# Nanobody design against the desulfoferrodoxin ferrous iron-binding region

The target was the desulfoferrodoxin ferrous iron-binding region from Desulfurobacteriaceae.

Target sequence: MKVFGPEPEGKRKHTPVIEAPAKVKKGEWFDVKVVVGKDIAHPNTKEHWIAHISLWAGDFLVAKADLEPEKAASEVIFKVKLEETTTLTAHAYCNLHGLWHSEEVTVEVEE

Starting nanobody (numbered sequentially, not by an antibody scheme): QVQLQESGGGLVQAGGSLRLSCAASGSDVIILEMGWYRQAPGKEREQVAGIDIFEYTNYADSVKGRFTISRDNDTVYLQMNSLKPEDTAVYYCAAIAIRRGGSGRPFDYWGQGTQVTVSS

Structure prediction before any mutation:
Amino acid sequence: MKVFGPEPEGKRKHTPVIEAPAKVKKGEWFDVKVVVGKDIAHPNTKEHWIAHISLWAGDFLVAKADLEPEKAASEVIFKVKLEETTTLTAHAYCNLHGLWHSEEVTVEVEE
Amino acid sequence: QVQLQESGGGLVQAGGSLRLSCAASGSDVIILEMGWYRQAPGKEREQVAGIDIFEYTNYADSVKGRFTISRDNDTVYLQMNSLKPEDTAVYYCAAIAIRRGGSGRPFDYWGQGTQVTVSS
């Protein structure tokens, strides 16, 4: 979601969406997919693209992907391991329109 | 509590320069992006420039090549060169942050604004 007032470029094309399992086992690797432009495609040109996508576990940066315009789609699969039930958020940076963030997704961790 | 304090606004002749500063206070947050918006009378607030925690920058087309954003810790600067009467506006600093030790849910907050007036 954009921070600075009403979005001029369309929230639907900038907001990252997290796809993750609702439950995982403690200490096991699993996939977390982050997609920008799922509903309405975001431009992907040298002048206008999603420059990076990052995944956060609470206040801790898990990983960041830097994306080259035209060569990398605005989606990333992160391989993640959690030791406890954790709330994930994802960020996407548009080179023209700044930082956008996802809704929270909670992943329950089983013993 | 979190606060943003702008400074550096004022009156300047066209072609001149100003440097805006925005200091963020509040010790319990991680600032993900800081930036500047402006609002001229009768117009919508518009994005001017931003810089994120990884120091990626963005600029409105109308200011590219004339304005430069930079960040030093929790203070952001906007160097405004080659100013035009069309740059006259109230300039607002804004930030996106998350709470340390929290869920990571981002929130935004704004300064009160500083007037920039560019005369012919």
């Amino acid at each position: 979601m954009k921070v600075f007032g009403p979005e001029p470029e369309g929230k639907r094309k900038h907001t990252p969406v997290i796809e993750a399992p609702a439950k995982v086992k403690k200490g096991e690797w699993f996939d977390v997919k982050v997609v920008v432009g799922k509903d309405i495609a975001h431009p992907n040109t040298k002048e206008h693209w999603i420059a990076h996508i990052s995944l956060w576990a609470g206040d801790f940066l898990v990983a960041k992907a830097d994306l080259e315009p035209e060569k990398a789609a605005s989606e990333v699969i992160f391989k993640v391991k959690l030791e406890e039930t954790t709330t994930l958020t994802a960020h996407a940076y548009c080179n023209l329109h700044g930082l956008w963030h996802s809704e929270e997704v909670t992943v329950e961790v089983e013993e | 509590q979190v606060q943003l304090q702008e400074s550096g606004g004022g009156l300047v002749q066209a072609g001149g320069s100003l440097r805006l500063s925005c200091a963020a206070s509040g010790s319990d947050v991680i600032i993900l992006e800081m930036g500047w918006y402006r609002q001229a009378p009768g117009k919508e607030r518009e994005q001017v420039a931003g810089i994120d925690i990884f120091e990626y920058t963005n600029y409105a087309d109308s200011v590219k090549g004339r304005f430069t954003i930079s960040r030093d810790n929790d203070t952001v600067y906007l160097q405004m060169n080659s100013l035009k009467p069309e740059d006259t506006a109230v300039y607002y600093c804004a930030a996106i942050a998350i709470r340390r030790g929290g869920s990571g849910r981002p929130f935004d907050y704004w300064g009160q604004g500083t007037q920039v007036t560019v005369s012919s």

All structures and binding outcomes here are computed predictions, and none comes from an experiment.

## Step 1: I98L+S103D+G104Y

In the binder's CDR3, I98 lay against target W56 and D59, S103 touched target T87 and hydrogen-bonded to E104, and G104 grazed target G58 and T89.

In a word, the prediction was: worse. L98 kept the same partners and Y104 met target G58 and T87, but D103 put a negative charge beside target E104. Repulsion in place of a hydrogen bond may have contributed.

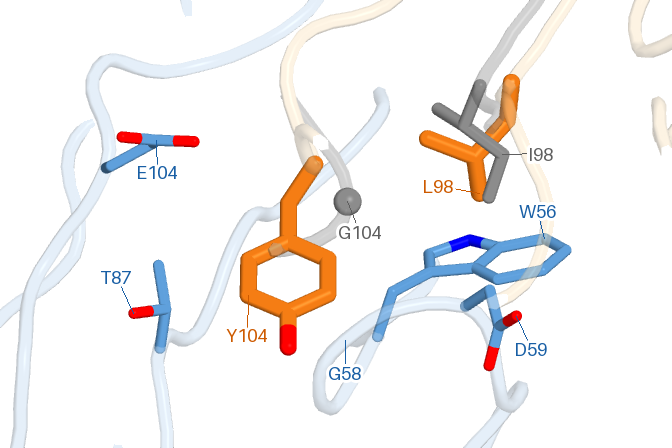
G104Y and I98L near target W56, G58, D59, T87 and E104, with old side chains gray, new ones orange and target residues blue. Here and below, any dashes link polar atoms that lie close in one sampled model; some don't hold up in repeat predictions, and the text doesn't count them.

## Step 2: D108S

D108, in CDR3, rested against target V3.

The call for D108S was that predicted binding stayed about flat, and the template was kept. Serine only brushed target M1, suggesting that neither the acid nor its contact with V3 mattered much.

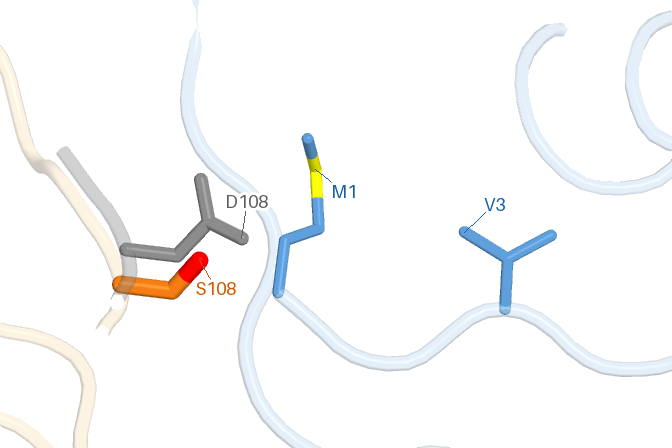
D108S with target M1 and V3.

## Step 3: L32V+N58H+R105I+F107Y

L32 in CDR1 touched target W56, H91 and L99. N58 in CDR2 hydrogen-bonded to target Y93 and touched L96. In CDR3, R105 formed a salt bridge with target E104, while F107 had no stable partner.

The variant was predicted to bind more strongly and became the template. H58 kept the hydrogen bonds and fitted against target Y93, L96, H97 and G98. I105 traded the salt bridge for packing against target T89, H101 and E104. V32 lost target H91, Y107 made no stable contact, and binder E33 gained a salt bridge to target K2. Broader packing at 58 and 105 may have helped, though this step could not separate the changes.

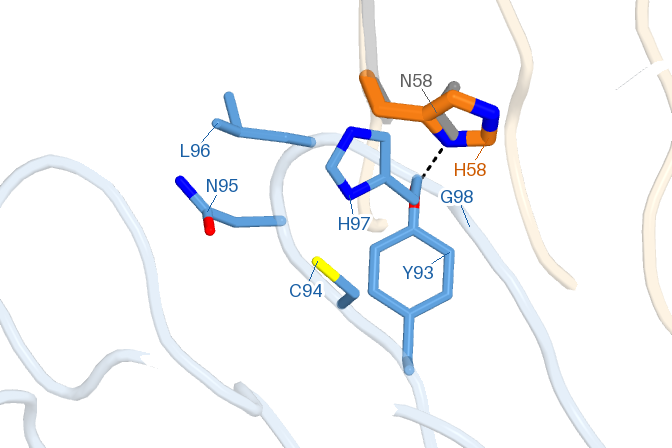
N58H beside target Y93 through G98.

## Step 4: E33K+I96F+I98Y+R99H

E33 in CDR1 paired with target K2 and hydrogen-bonded to the backbone of target L99. In CDR3, I96 had no stable contact, I98 touched target W56 and D59, and R99 grazed D59.

Summed up, the predicted result was far worse. No reliable binding pose emerged, so new contacts could not be read. A lysine facing target K2, or crowding by the new aromatic rings, could have been responsible.

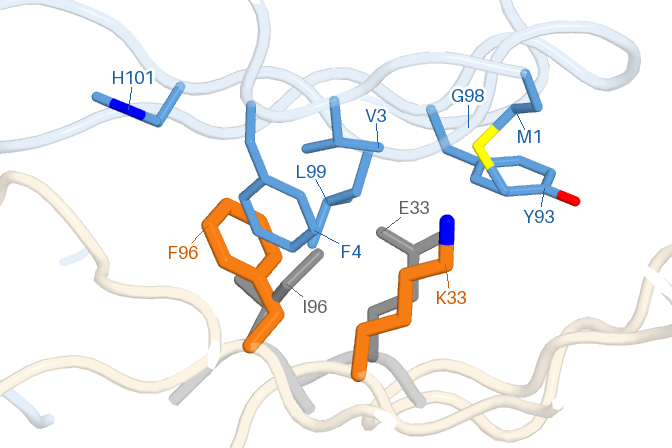
E33K and I96F with target M1, V3, F4, Y93, G98, L99 and H101.

## Step 5: H58N

This reversion removed the binder histidine that hydrogen-bonded to target Y93 and lay along Y93, L96, H97 and G98.

The call here was that predicted binding went down. Asparagine kept the hydrogen bonds but packed only against target L96, and binder I105 lost target T89. This single change isolated a benefit of histidine, probably its ring's wider coverage of the surface.

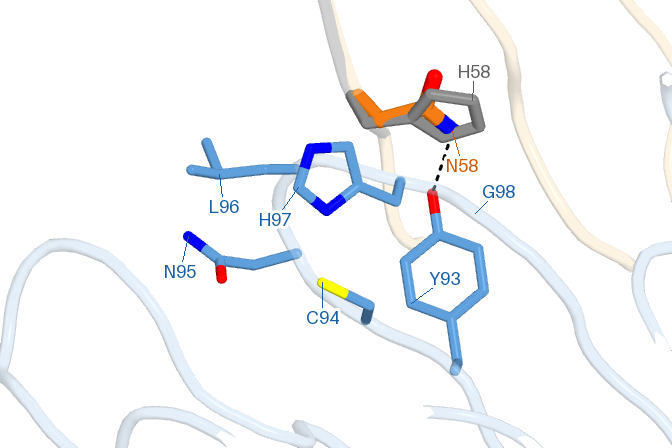
H58N beside target Y93 through G98.

## Step 6: Y56I+H58L+R100Y+P106F

In CDR2, Y56 contacted target A51, H52 and Y93 and hydrogen-bonded to D66, while H58 bonded to target Y93. In CDR3, R100 skimmed target D59 and P106 touched H101.

This variant was predicted to bind far less strongly than the template. I56 retained only target Y93, and L58 made no hydrogen bonds. Y100 still skimmed target D59, and F106 spread over target H91, L99, W100 and H101. That added packing apparently could not offset the losses in CDR2.

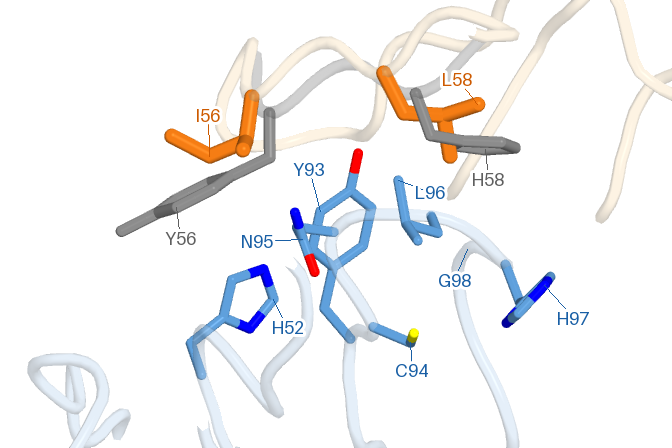
H58L and Y56I with target H52 and Y93 through G98.

## Step 7: H58F

Binder H58 supplied both hydrogen bonds to target Y93 and packing along the neighboring stretch.

The one-word prediction for H58F was: worse. The pose shifted, leaving F58 without a stable contact. Binder E33 lost its bonds to target K2 and L99, while framework Y37 and Q47 picked up target M1 and Y93, respectively. A ring alone seemed insufficient, as phenylalanine is larger and lacks histidine's hydrogen-bonding nitrogens.

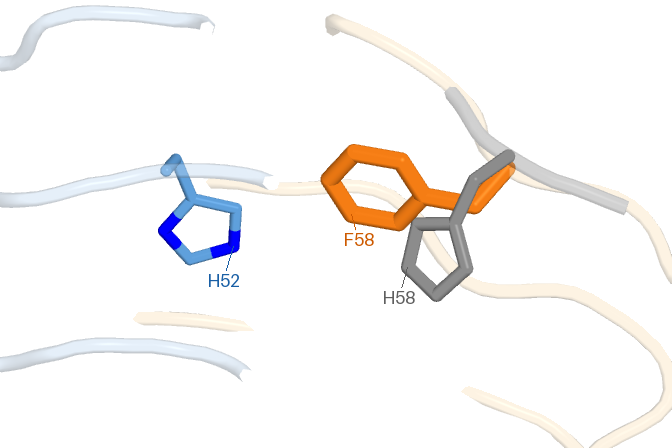
H58F with target H52, the old binder overlaid on the new pose.

## Step 8: D52Q+F54W+S103A

In CDR2, D52 hydrogen-bonded to target H52 and touched Y93, and F54 lay against target H52, L61 and K64. S103 in CDR3 hydrogen-bonded to target E104.

For this set, predicted binding fell. Q52 kept the same contacts, W54 missed target L61, and A103 touched target T87 and E104 without a hydrogen bond. Binder V32 and E33 also lost their packing and hydrogen bond, respectively, to target L99. The longer glutamine may have nudged CDR1 away, but no change was isolated.

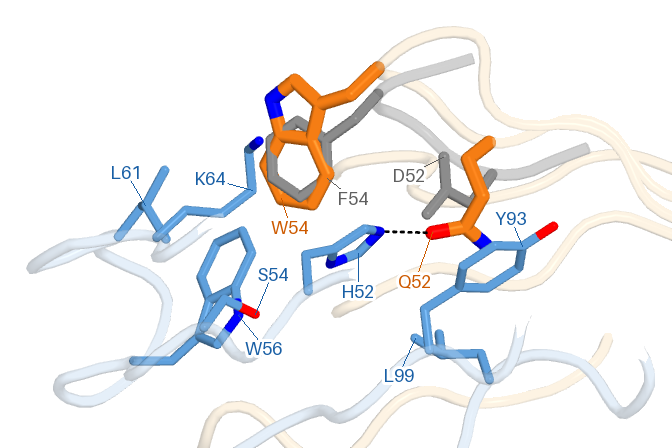
F54W and D52Q with target H52, S54, W56, L61, K64, Y93 and L99.

## Step 9: G50P+F54L+I98V

In CDR2, G50 lightly touched target Y93 and F54 covered target H52, L61 and K64. I98 in CDR3 met target W56 and D59.

The modelled variant appeared to bind less strongly than the template. V98 kept its partners, but the pose moved and neither P50 nor L54 held a stable contact. Proline may have distorted the start of CDR2, or leucine may have been too small to replace the ring.

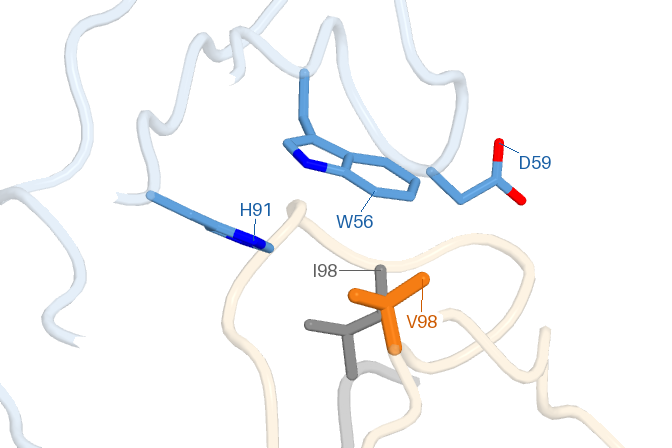
I98V with target W56, D59 and H91.

## Step 10: V32L+E55G+H58N

Binder V32 touched target W56 and L99, E55 in CDR2 had no stable partner, and H58 lay along target Y93 and L96 to G98.

Put in a word, the computed outcome was worse. L32 had the same partners as valine, and G55 had none. N58 kept a hydrogen bond to target Y93 and packed only against L96. Given step 5, losing histidine was the likeliest cause.

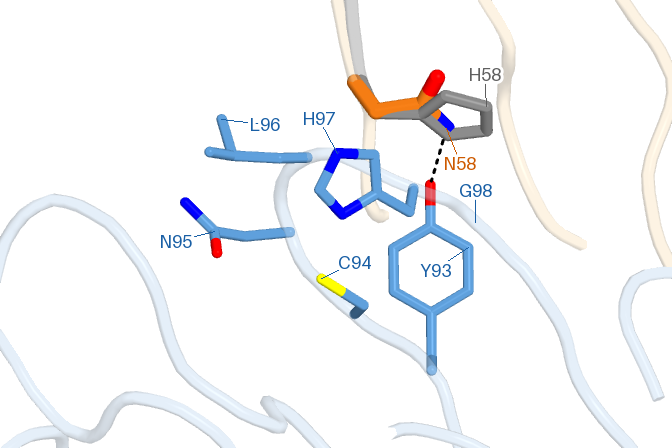
H58N with target Y93, C94, N95, L96, H97 and G98.

## Step 11: D108G

In the current template, binder D108 only brushed target M1.

The call for D108G was that predicted binding went up, and it became the template. G108 itself just grazed target V3 and F4, but binder A94 and I96 now packed against F4, and P106 against V3. Binder E33 lost its salt bridge to target K2.

Serine had been neutral on the earlier template, so removing the charge was probably not the whole explanation. Glycine's small size or flexibility may have let CDR3 settle onto the target's hydrophobic N-terminal residues.

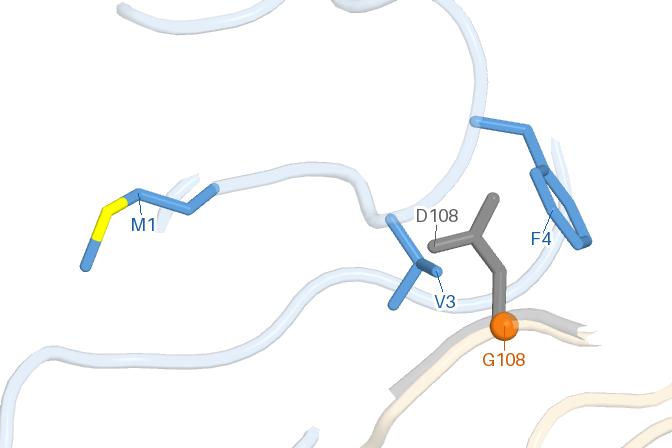
D108G with target M1, V3 and F4.

## Step 12: F54W+E55G+A97V

Binder F54 contacted target H52, L61 and K64. Neither E55 nor A97 in CDR3 had a stable partner.

This variant was expected to bind more strongly and replaced the template. W54 kept phenylalanine's partners and also reached target W56, while G55 and V97 made no stable contacts. The larger ring plausibly filled the patch better. However, F54W and E55G had each appeared in a losing combination, and neither was tested alone.

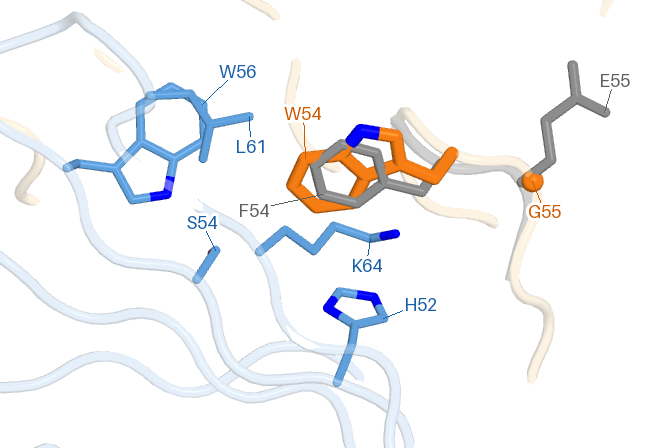
F54W and E55G with target H52, S54, W56, L61 and K64.

## Step 13: E33G+R100K+G102K

Binder E33 hydrogen-bonded to the backbone of target L99. In CDR3, R100 grazed target D59, and G102 bonded to it backbone to backbone.

In short, the prediction was worse. The lysines preserved those contacts without forming a salt bridge. G33 had no stable contact, binder V32 lost target L99, and binder W54 lost target W56 and L61. Removing the glutamate may have loosened both CDR1 and CDR2.

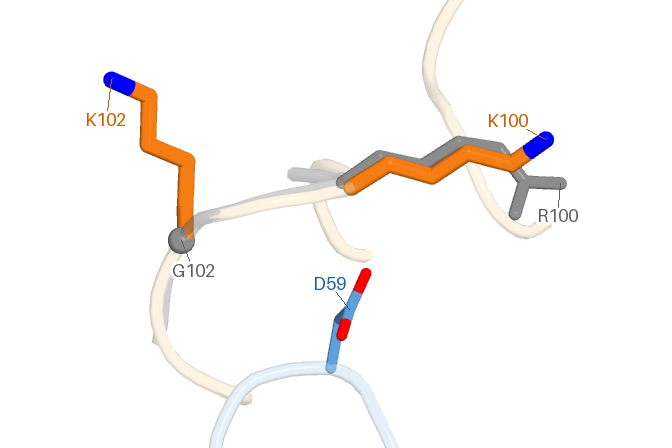
G102K and R100K with target D59.

## Step 14: D52V

Binder D52 hydrogen-bonded to target H52 and rested against Y93.

Here the call was a steep drop in predicted binding. Valine still touched target Y93 but could not bond to H52. Backbone hydrogen bonds also disappeared between binder E33 and target L99, and from binder Y56 and H58 to target Y93. The aspartate therefore seemed to hold its neighbors in position.

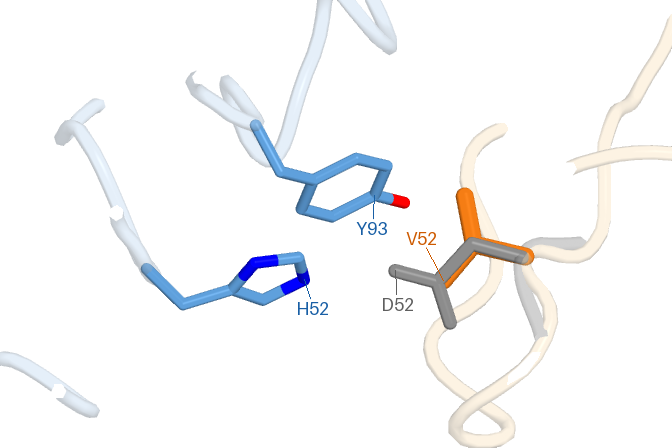
D52V with target H52 and Y93.

## Step 15: V32W+D52I+G102T

Binder V32 sat against target W56 and L99, D52 bonded to target H52, and G102 bonded to the backbone of target D59.

The variant was modelled as binding much less strongly than the template. The pose shifted, with W32 on target W56, L61 and K64, and I52 on K64. T102 kept its backbone bond, but binder W54 lost target H52 and W56. As in step 14, a nonpolar residue at 52 probably hurt, and bulky W32 may have displaced W54.

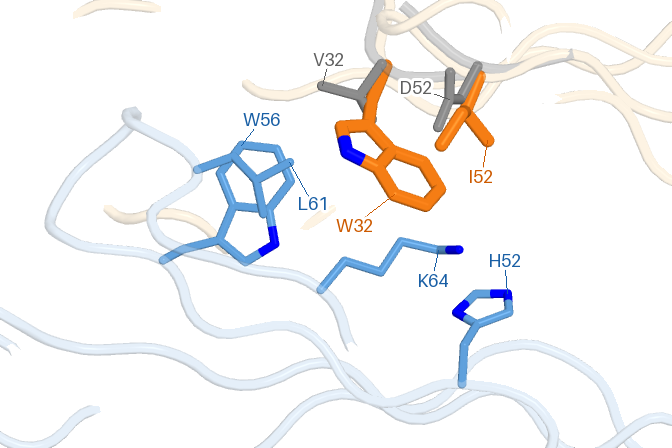
V32W and D52I with target H52, W56, L61 and K64, the old binder overlaid on the new pose.

## Step 16: T57W+H58R+I98M+G104H

In CDR2, T57 skimmed target Y93 and N95, and H58 bonded to Y93. In CDR3, I98 touched target W56 and D59, while the backbone of G104 hydrogen-bonded to target G58 and H91.

The prediction, summed up, was far worse. W57 gained nothing, R58 lost target L96 and the backbone bond to Y93, and M98 exchanged target D59 for H91. H104 touched target G58 and D59 but lost glycine's hydrogen bonds. Larger side chains may have kept both loops from approaching closely.

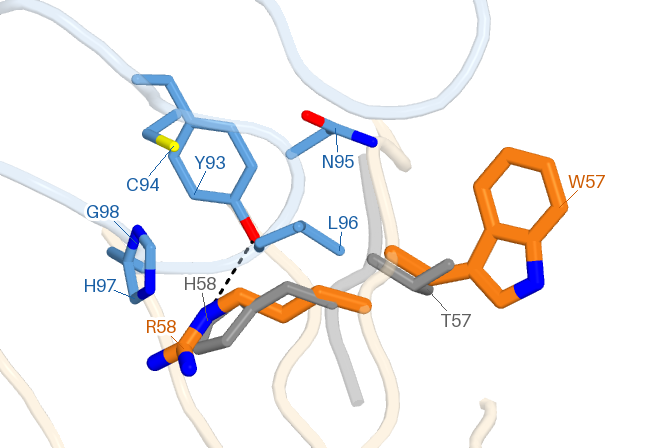
H58R and T57W beside target Y93 through G98.

## The best design

The step 12 variant was the best overall, with a confidently modelled interface and far better predicted binding than the start. It carried L32V+F54W+E55G+N58H+A97V+R105I+F107Y+D108G.

Final sequence: QVQLQESGGGLVQAGGSLRLSCAASGSDVIIVEMGWYRQAPGKEREQVAGIDIWGYTHYADSVKGRFTISRDNDTVYLQMNSLKPEDTAVYYCAAIVIRRGGSGIPYGYWGQGTQVTVSS

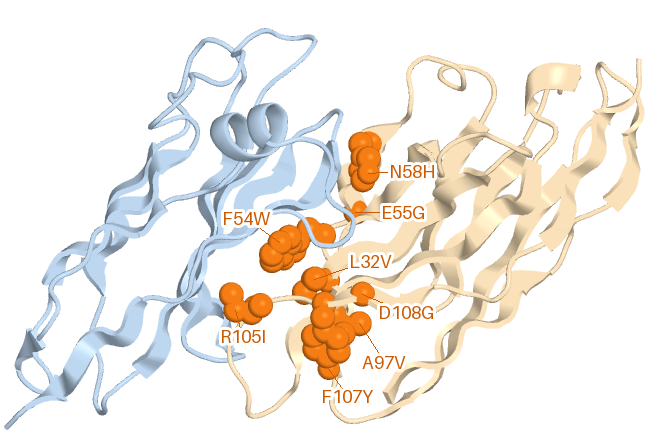
The final complex, with the target pale blue, the binder pale orange and side chains that differ from the start as orange spheres.

## What this target wants

The predictions favored an interface built around CDR2. Single changes supported aspartate at binder 52, bonding to target H52, and histidine at 58, combining hydrogen bonds to target Y93 with packing along L96 to G98. Less direct evidence favored a large aromatic at 54 over target H52, W56, L61 and K64, and tyrosine at 56 reaching target D66. In CDR1, V32 and E33 held target W56 and L99.

In CDR3, the predictions favored glycine at 108, which accompanied closer packing on target V3 and F4. The best model also used I98 against target W56, and backbone bonds from G101, G102 and G104 to target G58, D59 and H91.

The predictions argued against valine at binder 52 and asparagine or phenylalanine at 58. Judging only from combined changes, they also disfavored replacing E33, adding bulk at 32 or 104, and placing an acid at 103 beside target E104.